# Editing a nanobody against holo-[acyl-carrier-protein] synthase

This site on holo-[acyl-carrier-protein] synthase from Clostridiales bacterium UBA8960 poses a mixed chemical problem. Hydrophobic side chains lie among charged and polar groups across strands, loops and a helix, so a binder must cover the former while compensating the latter for lost water.

Target sequence: MFEEKGNNLQTIAGNFAAKEAISKSLGLGIRGYNFKDIEILRNSLGKPIVNTYNNLEQICIQYSVLEIKVSISHSDNYAVANAITITT

Starting nanobody: QVQLVESGGGLVQAGGSLRLSCAASRRIDGVRNMAWFRQAPGKEREFVAKIRISLDLTTYGDSVKGRFTISRDNAEYLVYLQMDSLKPEDTAVYYCAASRINVYELRPEDVTYWGQGTQVTVSS

In silico complex, binder last:
């Protein structure tokens, strides 16, 4: 159901930017930032989906995080990402 | 390989109650949401109720709020829909659904596994 993006430098830069934005939207500082605990997927319509795993998922449960929304933009030389965290 | 199996559908008089059950044929790793959708003839599949597993947070479609209750049994991934004060417009095929993603509003495109459906018919 989910489609893997290509592995070129723009995609890699976009994933880094996205994970940084996600960490900031959660407000967890250094402890809340872990590339292995954040997964960015695409649903069947191509919408980016953020799942969290392991310790980060437990923290999200404790803080009643319902969803993290992310957007990623690319230009020739840049990747930019924004994220918002939705809580109860 | 994973099958969701609904049961408890049937014919009931308006004002009556039914309880639907949904069981997975095997454990589903990573399930974030369990839900019920329904589809009346000639209409699109409609969200009915959802439970976010880790938060035990329930949400309901506007047309069923206060009449339907979703619940679950943690040990078996059994999900129930208690339907009270049934109306003829509740007549539909009811589908159990499971989703492995963290979304607040669960849309059909976000569903990972669908059940086969069970018919509920509410007579006037």

All structures and binding outcomes here are computed predictions, with no affinity measurements behind them. Numbering is sequential along each chain and follows no antibody scheme. Residues belong to the binder unless marked as the target's.

## 1. I101V

Ile101 in CDR3 rests against Ile49 on a target strand. With valine there, the candidate is expected to be a stronger binder than the start and becomes the best design so far. Val101 keeps the same partner, so the contacts do not explain the gain.

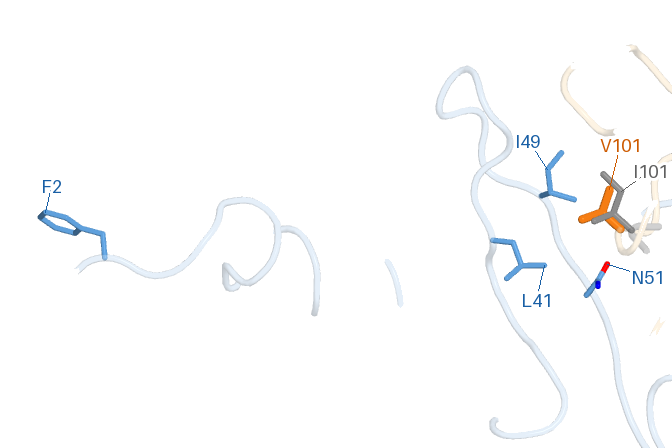
I101V beside target Leu41, Ile49 and Asn51, with the old side chain gray, the new one orange and target residues blue. Each close-up shows one of several predicted models, with close polar atoms joined by dashes; the text follows the consensus of the predictions, so the two can differ.

## 2. R52N+L55Y+R100K+V101S

In CDR2, Arg52 hydrogen-bonds to the backbone of target Leu66, and Leu55 meets target Ile61. The Arg100 backbone bonds to target Asn51, and Val101 touches target Ile49.

This candidate is expected to be a much weaker binder than the best design so far and is dropped. It cannot be placed reliably on the target. Losing arginine's reach or valine's hydrophobic surface may contribute.

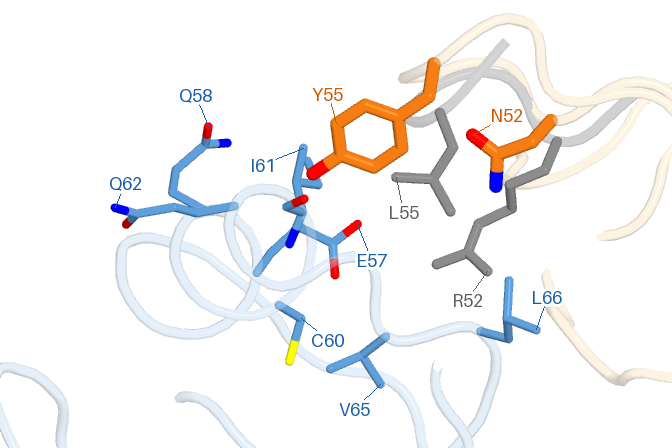
R52N+L55Y laid onto the earlier design's pose, near target Glu57, Ile61 and Leu66.

## 3. L57V+R100Y+E109S+D110H

Leu57 grazes target Leu66, and the Arg100 backbone bonds to target Asn51. Glu109 lies along target Asn43, Ser44 and Leu45, while Asp110 hydrogen-bonds to target Asn43.

A much weaker binder is expected, and the edits are discarded. The modelled placement is uncertain, although replacing both acidic residues could disturb the contacts around the target's Ser44 loop.

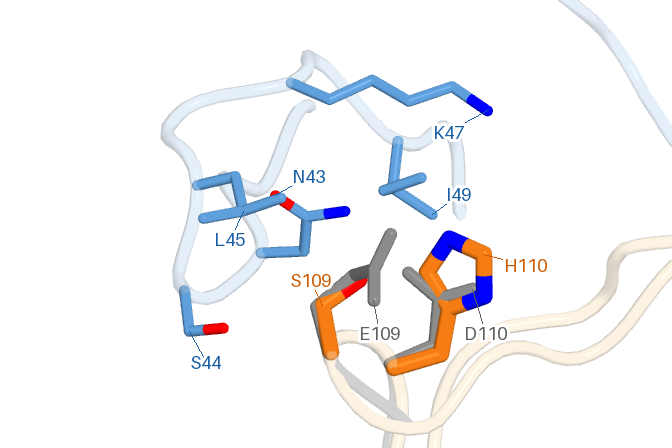
E109S+D110H laid onto the earlier design's pose, near target Asn43, Ser44 and Leu45.

## 4. S54F+N102H+V103K+D110N

Ser54 touches target Ile61, and Val103 sits against target Ile49 and Glu67. The Asn102 backbone bonds to target Asn51, and Asp110 to target Asn43.

The combination is expected to be a much weaker binder and is not kept. No dependable binding geometry emerges. Larger side chains at 54 and 103 may fit poorly, but neither effect is isolated.

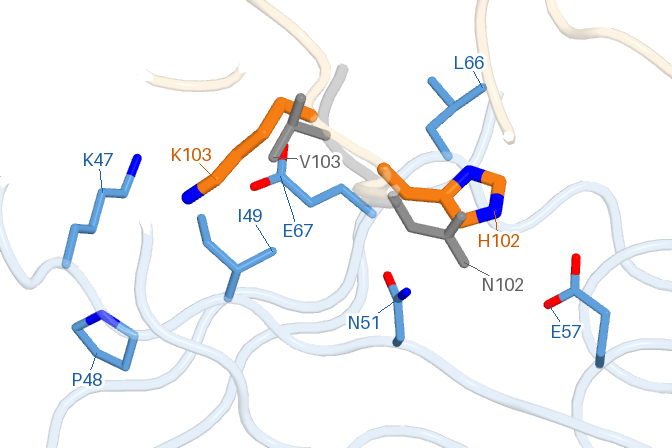
N102H+V103K laid onto the earlier design's pose, near target Ile49, Asn51 and Glu67.

## 5. S54H+V103W+Y104H+E105N

Ser54 meets target Ile61, and Val103 meets target Ile49 and Glu67. Tyr104 leans on target Leu66 and bonds through its backbone to target Glu67, which Glu105 only brushes.

Expected to be a much weaker binder, this candidate is set aside. Its contacts cannot be assigned with confidence; crowding by tryptophan at 103 is one possible cause.

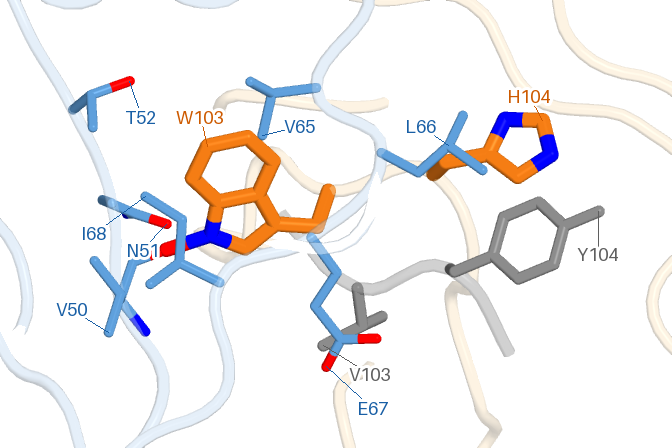
V103W+Y104H with target Asn51, Val65, Leu66 and Glu67.

## 6. L57M+R100H+N102G+D110I

Leu57 lightly touches target Leu66, the Arg100 and Asn102 backbones bond to target Asn51, and Asp110 bonds to target Asn43.

The result is expected to be a much weaker binder, so only I101V carries forward. Without a trustworthy complex, the reasons are conjectural: glycine may loosen CDR3, and isoleucine cannot hydrogen-bond through its side chain.

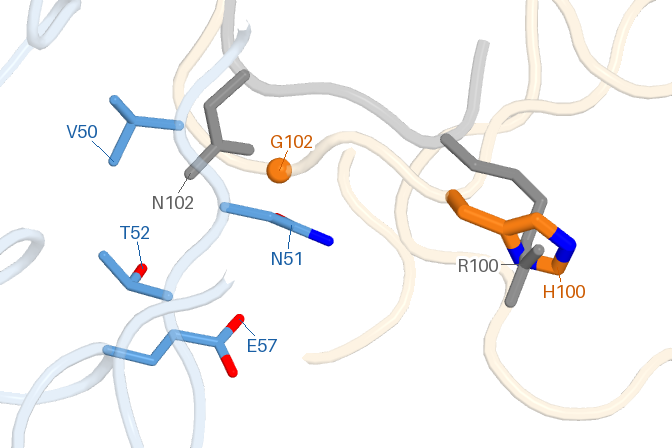
R100H+N102G with target Val50, Asn51, Thr52 and Glu57.

## 7. S54G+V101I+Y104W+E109D

Ser54 contacts target Ile61, Val101 target Ile49, and Tyr104 target Leu66 and Glu67. Glu109 rests on target Asn43 and Leu45 and pairs backbones with target Ser44.

This candidate is expected to be a weaker binder and is dropped. Ile101 adds contact with target Asn51 and Trp104 adds packing against target Glu67, but Gly54 scarcely reaches target Ile61. Asp109 makes only a hydrogen bond to target Ser44, and Arg52 loses its bond to target Leu66. These losses plausibly outweigh the additions.

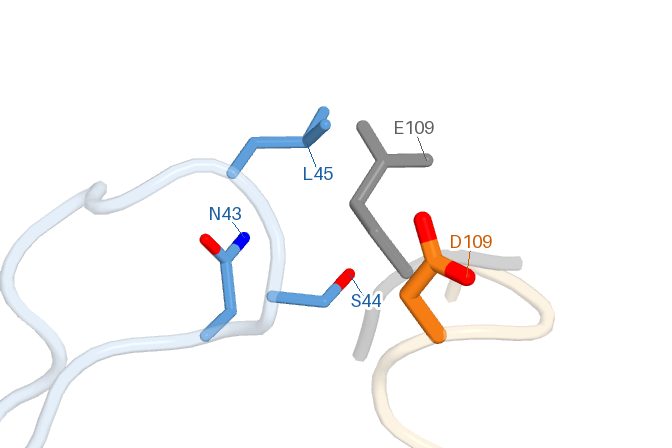
E109D beside target Asn43, Ser44 and Leu45.

## 8. L57F+V101Y

Leu57 skims target Leu66, while Val101 contacts only target Ile49. The pair is expected to give a stronger binder, and this becomes the best design so far.

Phe57 lies against target Leu66 and Thr88. Tyr101 spans target Leu41, Arg42, Asn43 and Ile49 and hydrogen-bonds to the backbone of target Arg42. Asn102 gains packing against target Asn51, while Glu109 loses it against target Asn43. Tyrosine's ring and hydroxyl seem suited to this partly polar patch, though either edit could contribute.

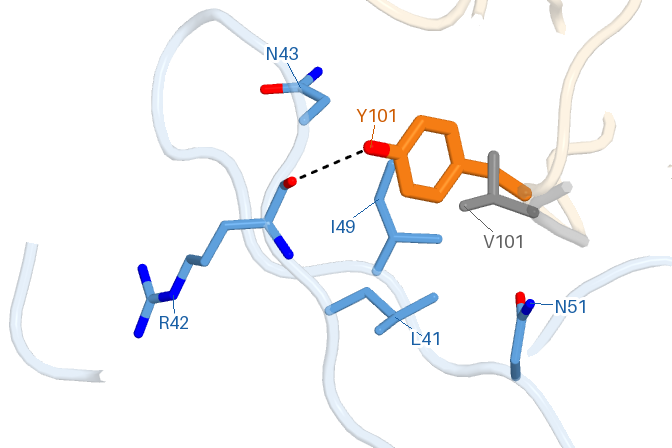
V101Y among target Leu41, Arg42, Asn43 and Ile49.

## 9. F57I+Y101I

Phe57 covers target Leu66 and Thr88, and Tyr101 covers target Leu41 to Asn43 and Ile49. With isoleucine at both positions, a much weaker binder is expected, so the rings stay.

Ile57 retains only target Thr88, and Ile101 reaches just target Ile49 and Asn51. Asn102 loses packing against target Asn51, and Glu109 its backbone pairing with target Ser44. Reduced coverage and lost hydrogen bonds probably account for the decline.

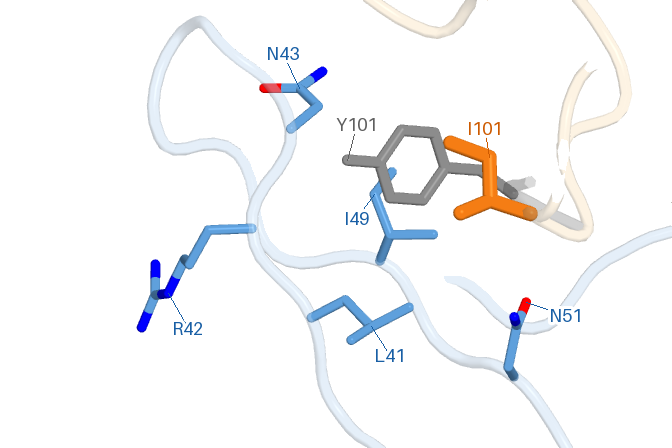
Y101I among target Leu41, Arg42, Ile49 and Asn51.

## 10. V103I+Y104V

Val103 adjoins target Ile49 and Glu67, and Tyr104 adjoins target Leu66 and Glu67. The candidate is expected to be a comparable binder and is not adopted.

Ile103 keeps the same partners. Val104 still touches target Leu66 and keeps the backbone bond to target Glu67, suggesting that a ring is dispensable here.

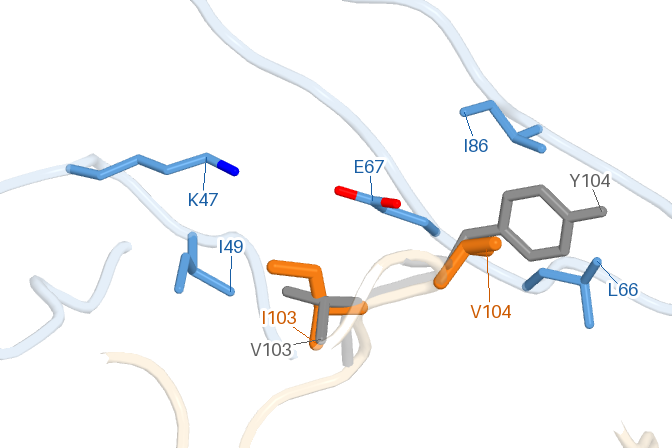
V103I+Y104V near target Ile49, Leu66 and Glu67.

## 11. R100K+E109T

Arg100 touches target Leu41 and bonds to target Asn51; Glu109 engages target Ser44 and Leu45. Predicted binding is about the same, and the best design so far stands.

Lys100 loses target Leu41 but keeps its backbone bond. Thr109 retains target Leu45 and part of the backbone bonding to target Ser44. Reliance on main-chain atoms may explain this tolerance.

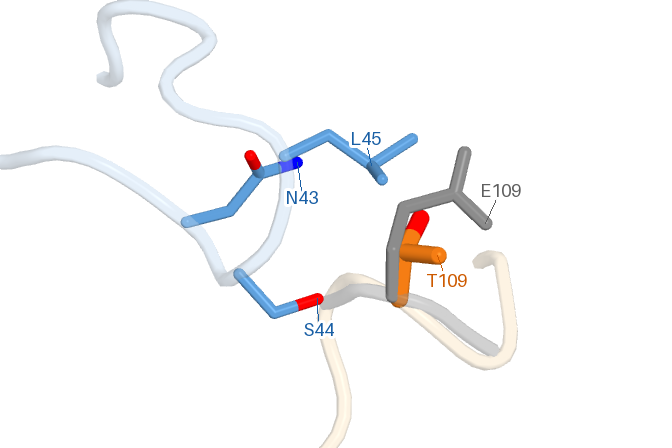
E109T beside target Asn43, Ser44 and Leu45.

## 12. R32K+L55Y

Arg32 in CDR1 forms a salt bridge with target Glu57 and bonds to the backbone of target Thr52. Leu55 contacts target Ile61 and Ser64.

A binder of similar strength is expected, and neither edit is kept. Lys32 preserves both interactions, probably because it remains positive, and also touches target Asn51 and Tyr53. Tyr55 keeps only target Ile61, while Ser54 trades that residue for a hydrogen bond to target Glu57.

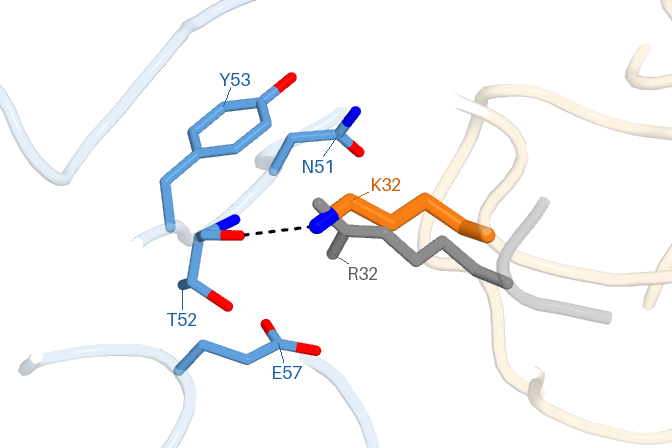
R32K near target Asn51, Thr52, Tyr53 and Glu57.

## 13. Y104P+E105D

Tyr104 lies against target Leu66 and Glu67, bonding to the latter through its backbone. Glu105 makes marginal contact with target Glu67. This candidate is expected to be a much weaker binder and is discarded.

Pro104 touches target Glu67 without the hydrogen bond, and Asp105 has no persistent partner. Leu55, Val103 and Glu109 lose contacts, although Arg32 and Ser54 gain some. Proline's lack of a backbone NH is a likely cause, but E105D may contribute.

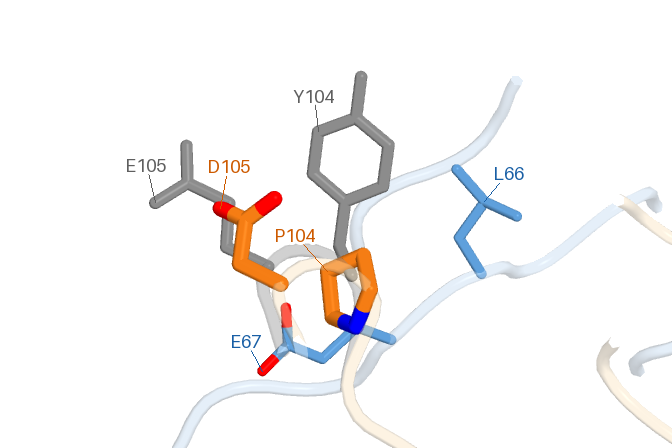
Y104P+E105D beside target Leu66 and Glu67.

## 14. V103Y

Val103 nestles against target Ile49 and Glu67. This edit alone is expected to make a much weaker binder, so valine stays. The variant finds no reliable placement. Since isoleucine is tolerated while candidates carrying lysine or tryptophan fare poorly, the space probably suits only compact hydrophobic side chains.

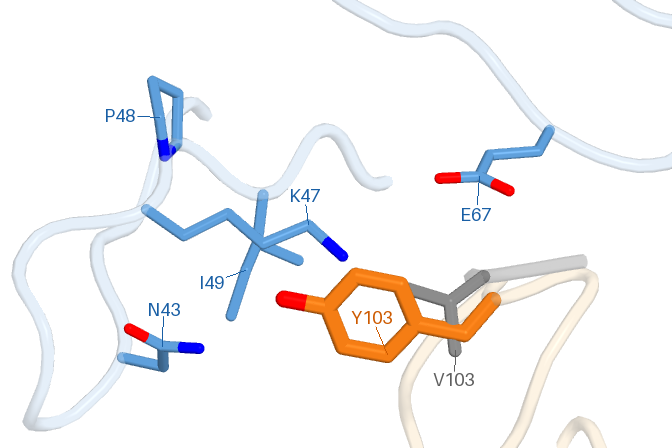
V103Y with target Lys47, Ile49 and Glu67.

## 15. F57Y+N102L+Y104N+P108E

Phe57 contacts target Leu66 and Thr88, Asn102 target Asn51, and Tyr104 target Leu66 and Glu67. Pro108 has no lasting target contact. Together, the edits are expected to yield a stronger binder, which becomes the best design so far.

Tyr57, Leu102 and Asn104 keep their predecessors' contacts, backbone bonds included, and Glu108 has no steady partner either. Arg52 gains a hydrogen bond to the backbone of target Val65. A subtle loop adjustment may be responsible, but no single edit can be credited.

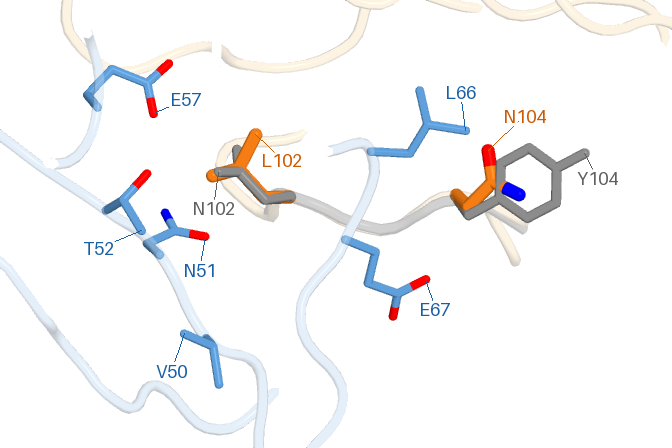
N102L+Y104N near target Asn51, Leu66 and Glu67.

## 16. Y57L

Tyr57 rests on target Leu66 and Thr88. With leucine restored, the candidate is expected to be about as strong a binder, and tyrosine is retained.

Leu57 only grazes target Leu66, and Ser54 loses contact with target Ile61. The ring therefore seems to add little, which points indirectly to position 101 as the main influence in candidates 8 and 9.

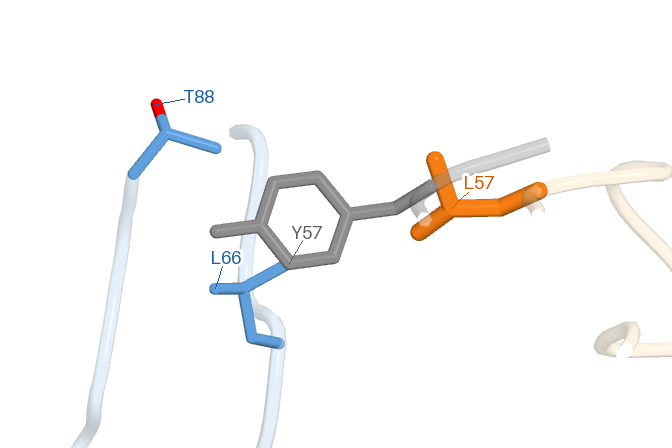
Y57L beside target Leu66 and Thr88.

## The final design and what the target wants

The overall best is candidate 15, which differs from the start by L57Y+I101Y+N102L+Y104N+P108E. It is expected to be a much stronger binder than the starting nanobody, although its interface is predicted with only moderate confidence.

Final sequence: QVQLVESGGGLVQAGGSLRLSCAASRRIDGVRNMAWFRQAPGKEREFVAKIRISLDYTTYGDSVKGRFTISRDNAEYLVYLQMDSLKPEDTAVYYCAASRYLVNELREEDVTYWGQGTQVTVSS

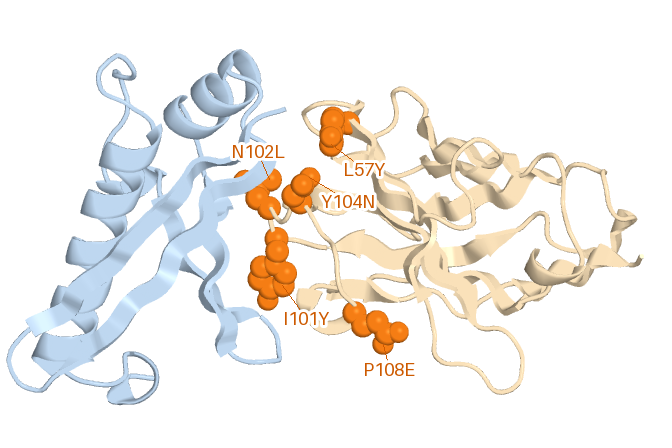
The final complex, with the target pale blue, the binder pale orange and side chains that differ from the start as orange spheres.

The predictions favor an interface carried mainly by CDR3, with tyrosine at 101 covering target Leu41 to Asn43 and Ile49, and valine or isoleucine at 103 against target Ile49. Positions 100, 102, 104 and 109 accept some variety where their backbone bonds to target Asn51, Glu67 and Ser44 survive.

Around this core, the favored designs keep a positive residue at 32 for target Glu57 and a hydrophobic or aromatic one at 55 for target Ile61, while 57 need not be aromatic. Arg52 and Asp110 supply hydrogen bonds that seem worth preserving, although neither is tested alone. The predictions argue against a bulky side chain at 103 and, less directly, against proline at 104, replacing Tyr101 with a smaller aliphatic residue, or changing several contacting side chains in ways that sacrifice their existing interactions.